The target is an oxidoreductase.

Target sequence: MAWWRRRKGGRTSGGSAAPSKDDARRARKHFTEFASSRRGVEAFVEPATHVTATTVILIAHDGEWTRRAVASREDGFRIATELQLPTYDVNQTGYPQRMRDWNARQRGR

Starting nanobody, numbered sequentially along the chain: QVQLVESGGALVQPGGSLRLSCAASGFTVSTSFKRWYRQAPGKEREWVAGISANSGDTSYEDSVEGRFTISRDDARNTVYLQMNSLKPEDTAVYYCTKRETILASNKTQEYWGQGTQVTVSS

The two are predicted to dock like this:
């Protein structure tokens, strides 16, 4: 049966559970590529809930972003430190305006 | 105090190999996020490869993946770019860079070396 939410659910299908070891390794590789190739990248850590794992969002200078579940909050900060990114707790800072602007541009055609 | 010195650039024939070095001082490469960029004449600088702090995860621009390898030697405080199967389009000045985040302000600085010239031609 078709799952419309998955096809429209952004860059990942959701982060309701902690990632497997392989998923965590792929997320680190993905983040390394994103941060290496782009300017002005910042990291935003989204705390786990009862139903979702900890996630990290990287947001580049132009607002382009990518999001992956990580093993824990500590792992999220460790990844960001290894990429030497400015790092924020999203519950304290929210998301930057450039991300909202980028999302609006994607919808405008 | 932070210094990055690239070396190893040369003139080589297509299909040849070179190893570039980036000697670092004023900081430790193993705890630093390091990247290689290149700039061909009349073009903007483009990202080539990166290596993360500590774990050493690597990444590459599509056109060099499989041909270039970034690595580091923590004992020598040096980052390398091994370039194999060189093509004329790889001709450029190659730069190594260091990203630094200043924790007090959460701001990022980029440090650049002087660059080393790689020329691939018959």
């Amino acid at each position: 049966m078709a799952w419309w939410r998955r096809r429209k659910g952004g860059r990942t299908s959701g982060g309701s559970a902690a990632p497997s070891k392989d998923d965590a390794r792929r997320a680190r590789k993905h983040f390394t590529e994103f941060a290496s190739s782009r300017r002005g990248v910042e990291a935003f850590v989204e705390p786990a809930t009862h139903v979702t794992a900890t996630t990290v969002i990287l947001i580049a200078h132009d607002g382009e972003w990518t999001r992956r579940a990580v093993a824990s909050r500590e792992d999220g900060f460790r990844i960001a430190t290894e990429l030497q990114l400015p790092t924020y707790d999203v519950n304290q800072t929210g998301y930057p305006q450039r991300m909202r602007d980028w999302n609006a541009r994607q919808r405008g055609r | 105090q932070v210094q990055l010195v690239e070396s190893g650039g040369a003139l080589v024939q297509p299909g040849g190999s070179l190893r570039l070095s980036c000697a670092a001082s004023g900081f430790t490469v193993s705890t630093s996020f390091k990247r290689w960029y290149r700039q061909a004449p009349g073009k903007e600088r483009e990202w080539v490869a990166g290596i993360s702090a500590n774990s050493g995860d690597t990444s590459y621009e599509d056109s060099v993946e499989g041909r270039f390898t970034i690595s580091r030697d923590d004992a020598r405080n040096t980052v390398y770019l091994q370039m194999n199967s060189l093509k004329p389009e790889d001709t450029a000045v190659y730069y190594c860079t260091k990203r630094e985040t200043i924790l007090a302000s959460n701001k990022t600085q980029e440090y650049w070396g002087q660059g080393t010239q790689v020329t691939v031609s018959s």

Every structure and every effect on binding described here is a computed prediction, and none has been measured.

Binder S59, in CDR2, lies against T32 and E33 of a target helix and hydrogen-bonds to target S36. How does S59G compare with the starting nanobody?

Result: It outperforms the start in silico and becomes the parent sequence. G59 only grazes target K29, T32 and E33, but binder D57 now rests on target R28, binder Y60 makes a backbone hydrogen bond to target E33, and binder E65 forms a salt bridge with target K29. Binder N106 loses its packing on target Y88. Removing the side chain probably lets this face of the nanobody settle closer to the helix.

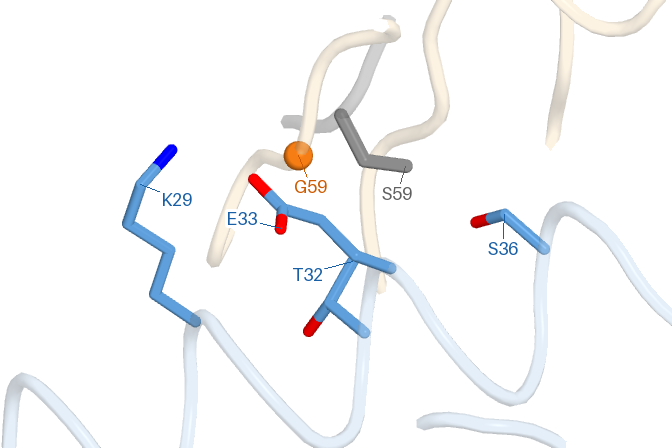
S59G, with the old side chain in gray, the new residue in orange, and target K29, T32, E33 and S36 in blue. Each close-up shows one of several predicted models, with close polar atoms joined by dashes; the text follows the consensus of the predictions, so the two can differ.

Binder G50, also in CDR2, makes faint contact with target T32 and S36. What does G50Y do?

Result: The variant underperforms the parent sequence by a wide margin in silico, and no reliable complex is predicted. There is probably too little space against the helix for an aromatic ring.

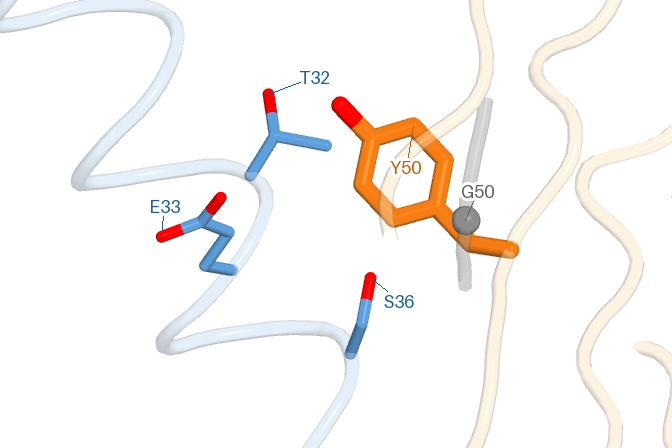
G50Y beside target T32, E33 and S36.

In CDR1, binder F33 sits against target A35, S36, L83 and Q84, with a backbone hydrogen bond to Q84. How does F33L fare?

Result: It is level with the parent sequence in silico and is not kept. L33 retains only the contact with target L83, which suggests that a smaller hydrophobic side chain can suffice in this background.

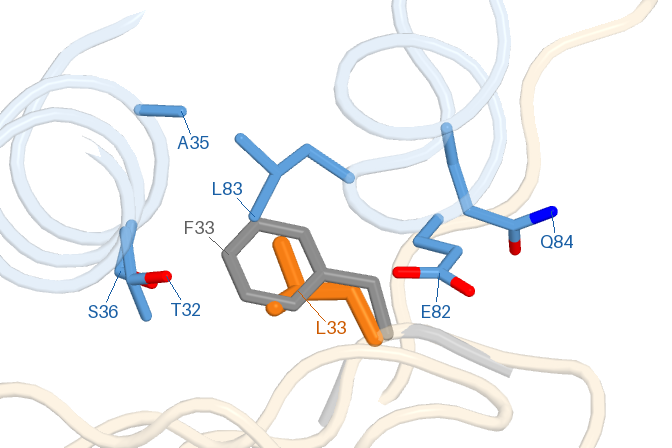
F33L among target A35, S36, L83 and Q84.

What happens when G50E puts an acidic side chain in place of the binder glycine that skims target T32 and S36?

Result: In silico, it falls far short of the parent sequence, and its placement on the target is uncertain. Since glutamate and tyrosine both underperform, crowding is the simplest inference, though burying a charge may add to the cost.

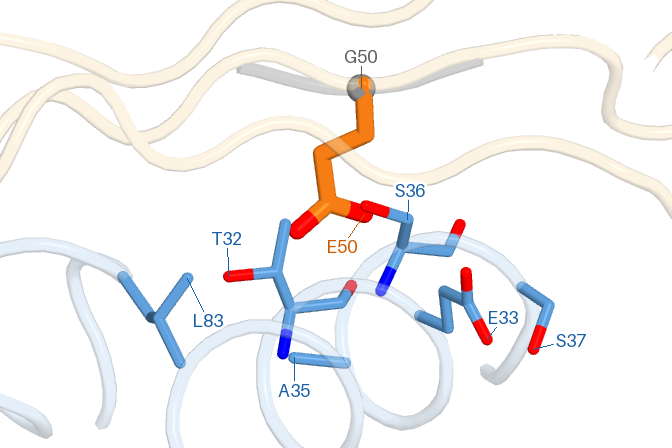
G50E laid onto the earlier design's pose, near target T32, E33, S36 and S37.

Binder N106, in CDR3, only brushes target P86 and Y88 in the parent sequence. What is the effect of N106F?

Result: Predicted binding is about the same, and the parent sequence stays. F106 lies on a different target patch, made of G40, E42 and R98, while binder R99 loses its hydrogen bond to the backbone of target A35. The gain and the loss may cancel.

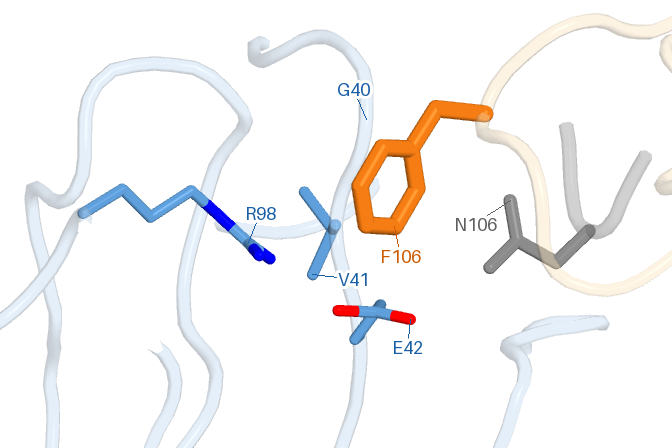
N106F with target G40, V41, E42 and R98, the old binder laid onto the new pose.

Binder T31 in CDR1 lightly contacts target Q84, and binder R99 in CDR3 hydrogen-bonds to the backbone of target A35. How does T31H/R99Y compare?

Result: The pair underperforms the parent sequence in silico. H31 keeps the light contact with Q84, Y99 finds no lasting partner, and binder T101 loses its hydrogen bond to the Q84 backbone. Tyrosine may unsettle CDR3, but the effects of the two substitutions cannot be separated.

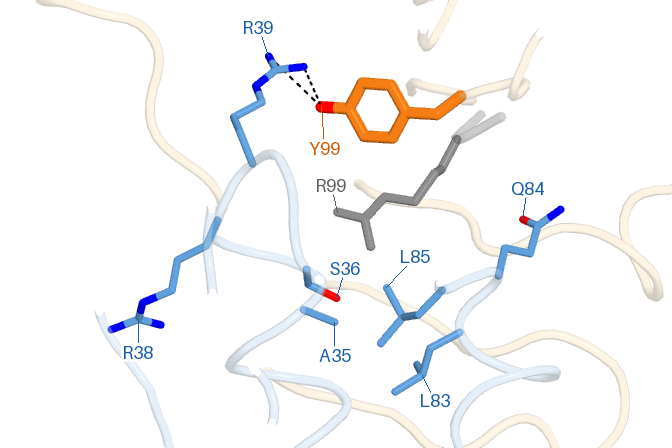
R99Y near target A35, R38, L83, Q84 and L85.

Binder F33 spans target A35, S36, L83 and Q84. What follows from exchanging one aromatic side chain for another with F33W?

Result: This variant heavily underperforms in silico and has no dependable binding pose. Given that leucine is tolerated, the likely explanation is that the larger indole does not fit between the two target helices.

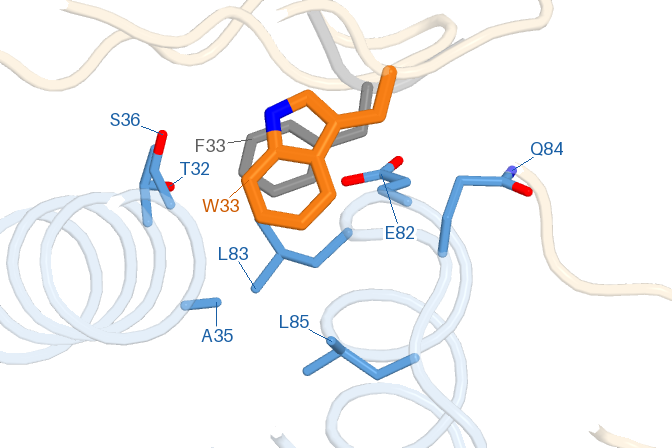
F33W with target T32, A35, S36, L83 and Q84.

Binder S52, in CDR2, rests against E82 near the end of a target helix. How does S52Y perform?

Result: The parent sequence far outperforms it in silico. The variant cannot be placed with confidence, so its contacts offer no explanation, but a bulky ring could push CDR2 away from target E82.

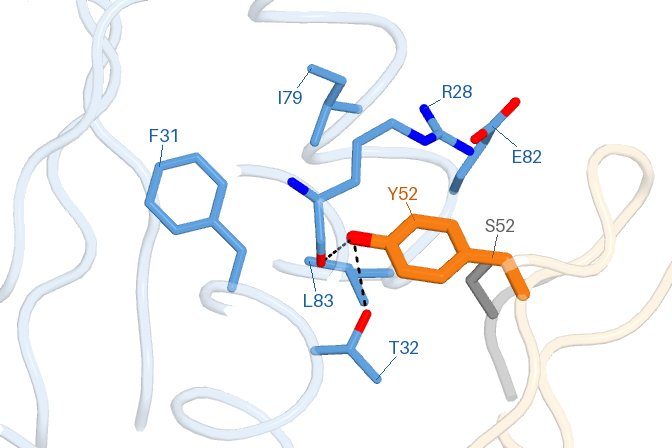
S52Y amid target R28, F31, T32, I79, E82 and L83.

Neither binder K34 in CDR1 nor binder L103 in CDR3 holds a consistent contact with the target. What does K34M/L103P do?

Result: It outperforms the parent sequence in silico, and both substitutions are carried forward. Neither new residue engages the target steadily, so contacts do not explain the gain. Methionine might suit the nanobody's core and proline might stiffen CDR3, but neither can be credited alone.

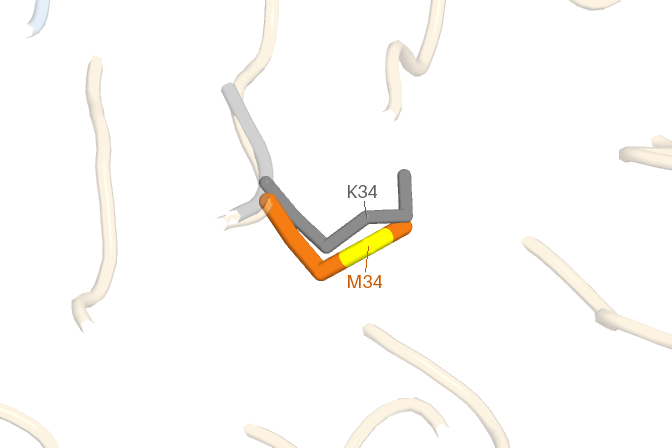
K34M, with no target residue close enough to be drawn.

Binder F33 contacts target A35, S36, L83 and Q84, while binder G59 just reaches target K29, T32 and E33. What is the outcome of F33L/G59S?

Result: The combination underperforms severely in silico, with no trustworthy pose. F33L alone is neutral in an earlier background, and G59S undoes a favorable substitution. Leucine may be adequate only while glycine allows a close fit, although this variant does not show how the loss is shared.

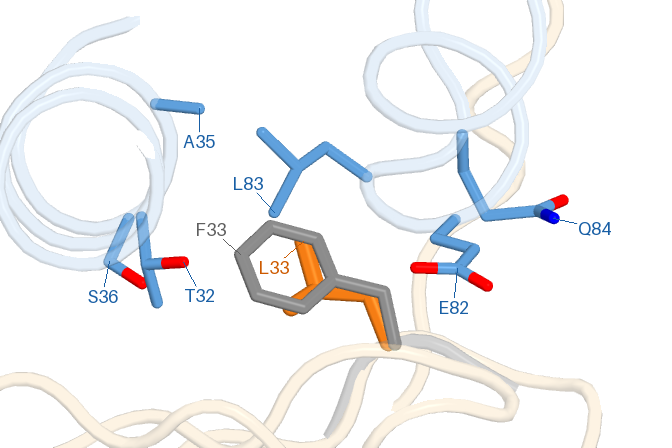
F33L laid onto the earlier design's pose, beside target A35, S36, L83 and Q84.

In CDR3, binder T101 hydrogen-bonds to the backbone of target Q84 and leans on target P86. How does T101L fare?

Result: T101L outperforms in silico and joins the parent sequence. L101 makes a backbone hydrogen bond to Q84 and lies along target Q84, L85 and P86. The longer nonpolar side chain probably covers more of this loop, while the main chain supplies a polar link without a hydroxyl.

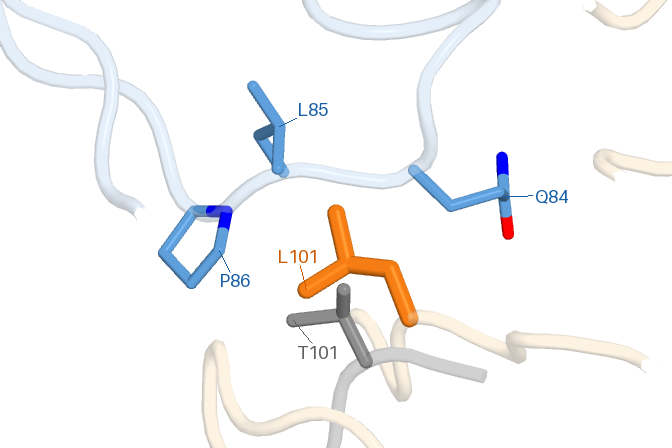
T101L against target Q84, L85 and P86.

What happens when S52N replaces the binder serine next to target E82 with another polar residue?

Result: The variant underperforms the parent sequence in silico. N52 hydrogen-bonds to target T32 and contacts T32, E82 and L83, but binder N54 loses its contact with E82, and binder S55 loses a hydrogen bond to target R78. The larger side chain seems to gain its contacts by displacing the rest of CDR2.

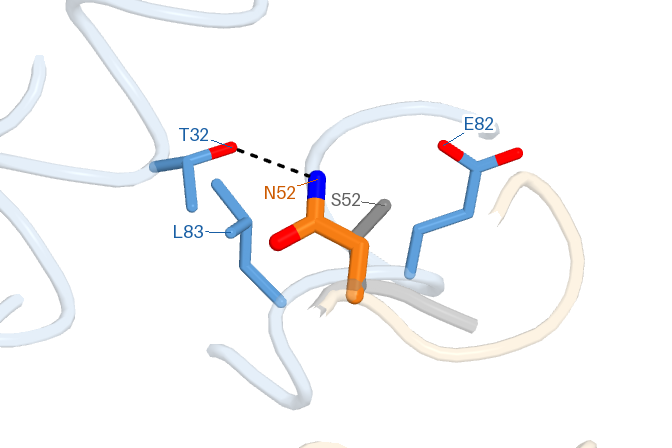
S52N with target T32, E82 and L83.

Binder R99 now hydrogen-bonds to the backbone of target A35 and L83 and lies against target Q84. What does R99I change?

Result: The variant roughly matches the parent sequence in silico and is not adopted. I99 makes only a glancing contact with Q84, so the arginine's hydrogen bonds appear dispensable here. Their loss alone may therefore not explain the outcome of T31H/R99Y.

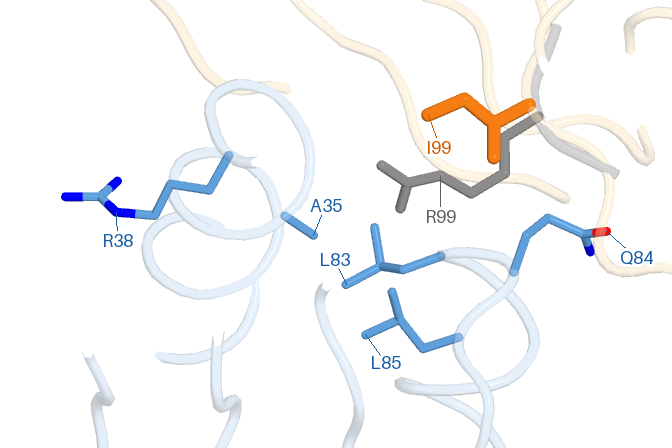
R99I near target A35, R38, L83, Q84 and L85.

S52L puts a hydrophobic side chain where the binder serine meets target E82. How does it compare?

Result: In silico, the parent sequence outperforms it. L52 contacts target T32, E82 and L83. Binder F33 leaves target A35 and S36, gaining contact with T32 and a backbone hydrogen bond to Q84, and binder R35 loses its hydrogen bond to the S36 backbone. With tyrosine, asparagine and leucine all underperforming, size probably matters more here than polarity.

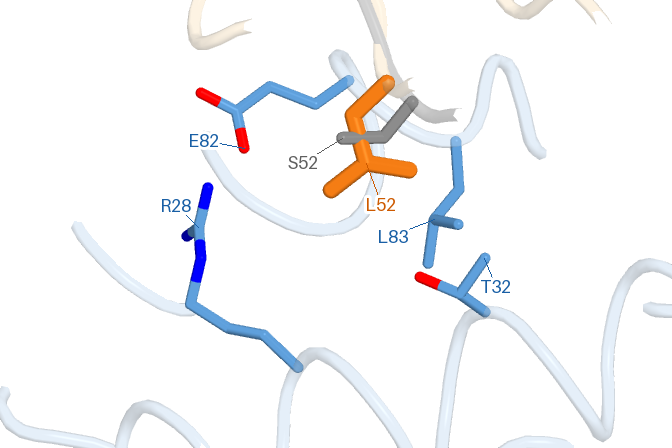
S52L beside target R28, T32, E82 and L83.

Binder F33 covers target A35, S36, L83 and Q84, and binder S55 in CDR2 hydrogen-bonds to target R78 and E82. What is the effect of F33K/S55K?

Result: It greatly underperforms in silico, and no convincing complex emerges. K33 could place a charge on a largely nonpolar patch, and K55 could be repelled by target R78. Either or both may be responsible.

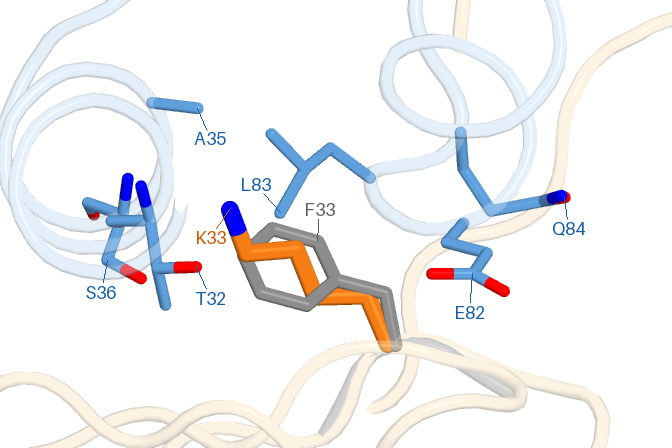
F33K laid onto the earlier design's pose, with target A35, S36, L83 and Q84.

Binder G59 sits in slight contact with target K29, T32 and E33. How does G59Y perform?

Result: It underperforms by a large margin in silico. Y59 lies against target K29 and T32, and binder R99 gains contact with target L85, but binder F33 comes away from target A35, S36 and Q84. The ring probably acts as a wedge, consistent with glycine also outperforming serine here.

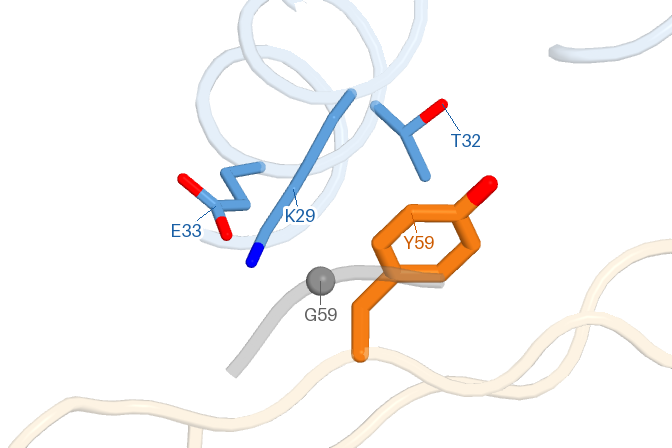
G59Y next to target K29, T32 and E33.

The best design in the series carries K34M/S59G/T101L/L103P. It far outperforms the starting nanobody in silico, and its interface is predicted with confidence.

Its sequence: QVQLVESGGALVQPGGSLRLSCAASGFTVSTSFMRWYRQAPGKEREWVAGISANSGDTGYEDSVEGRFTISRDDARNTVYLQMNSLKPEDTAVYYCTKRELIPASNKTQEYWGQGTQVTVSS

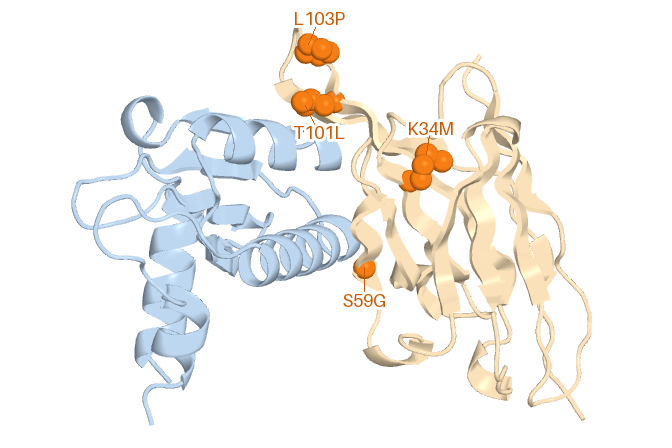
The whole final complex, with the target in pale blue, the binder in pale orange, and the side chains that differ from the start as orange spheres.

The predictions favor a binder that lies close against the target helix running from R28 to S37. Glycine is preferred at binder positions 50 and 59, apparently leaving room for binder R35, Y37, W47 and Y60 to reach that helix. Acidic side chains at binder D57 and E65 pair with target R28 and K29, respectively.

Around target R78 and E82, the modelled interface uses binder residues 52 to 55, with a small serine at 52 preferred to every replacement tried. Binder position 33 suits a medium-sized hydrophobic residue, with phenylalanine the safest choice. Along the target loop from Q84 to P86, leucine at binder position 101 is favored over threonine. Binder positions 99 and 106 tolerate isoleucine and phenylalanine, respectively, and M34 and P103 are favored as a pair despite having no steady target contact.

The predictions argue against added bulk at binder positions 50, 52 and 59, tryptophan at 33, and the pairs F33K/S55K, F33L/G59S and T31H/R99Y. On this target, a side chain that gains contacts of its own can still weaken predicted binding if its neighbors lose theirs.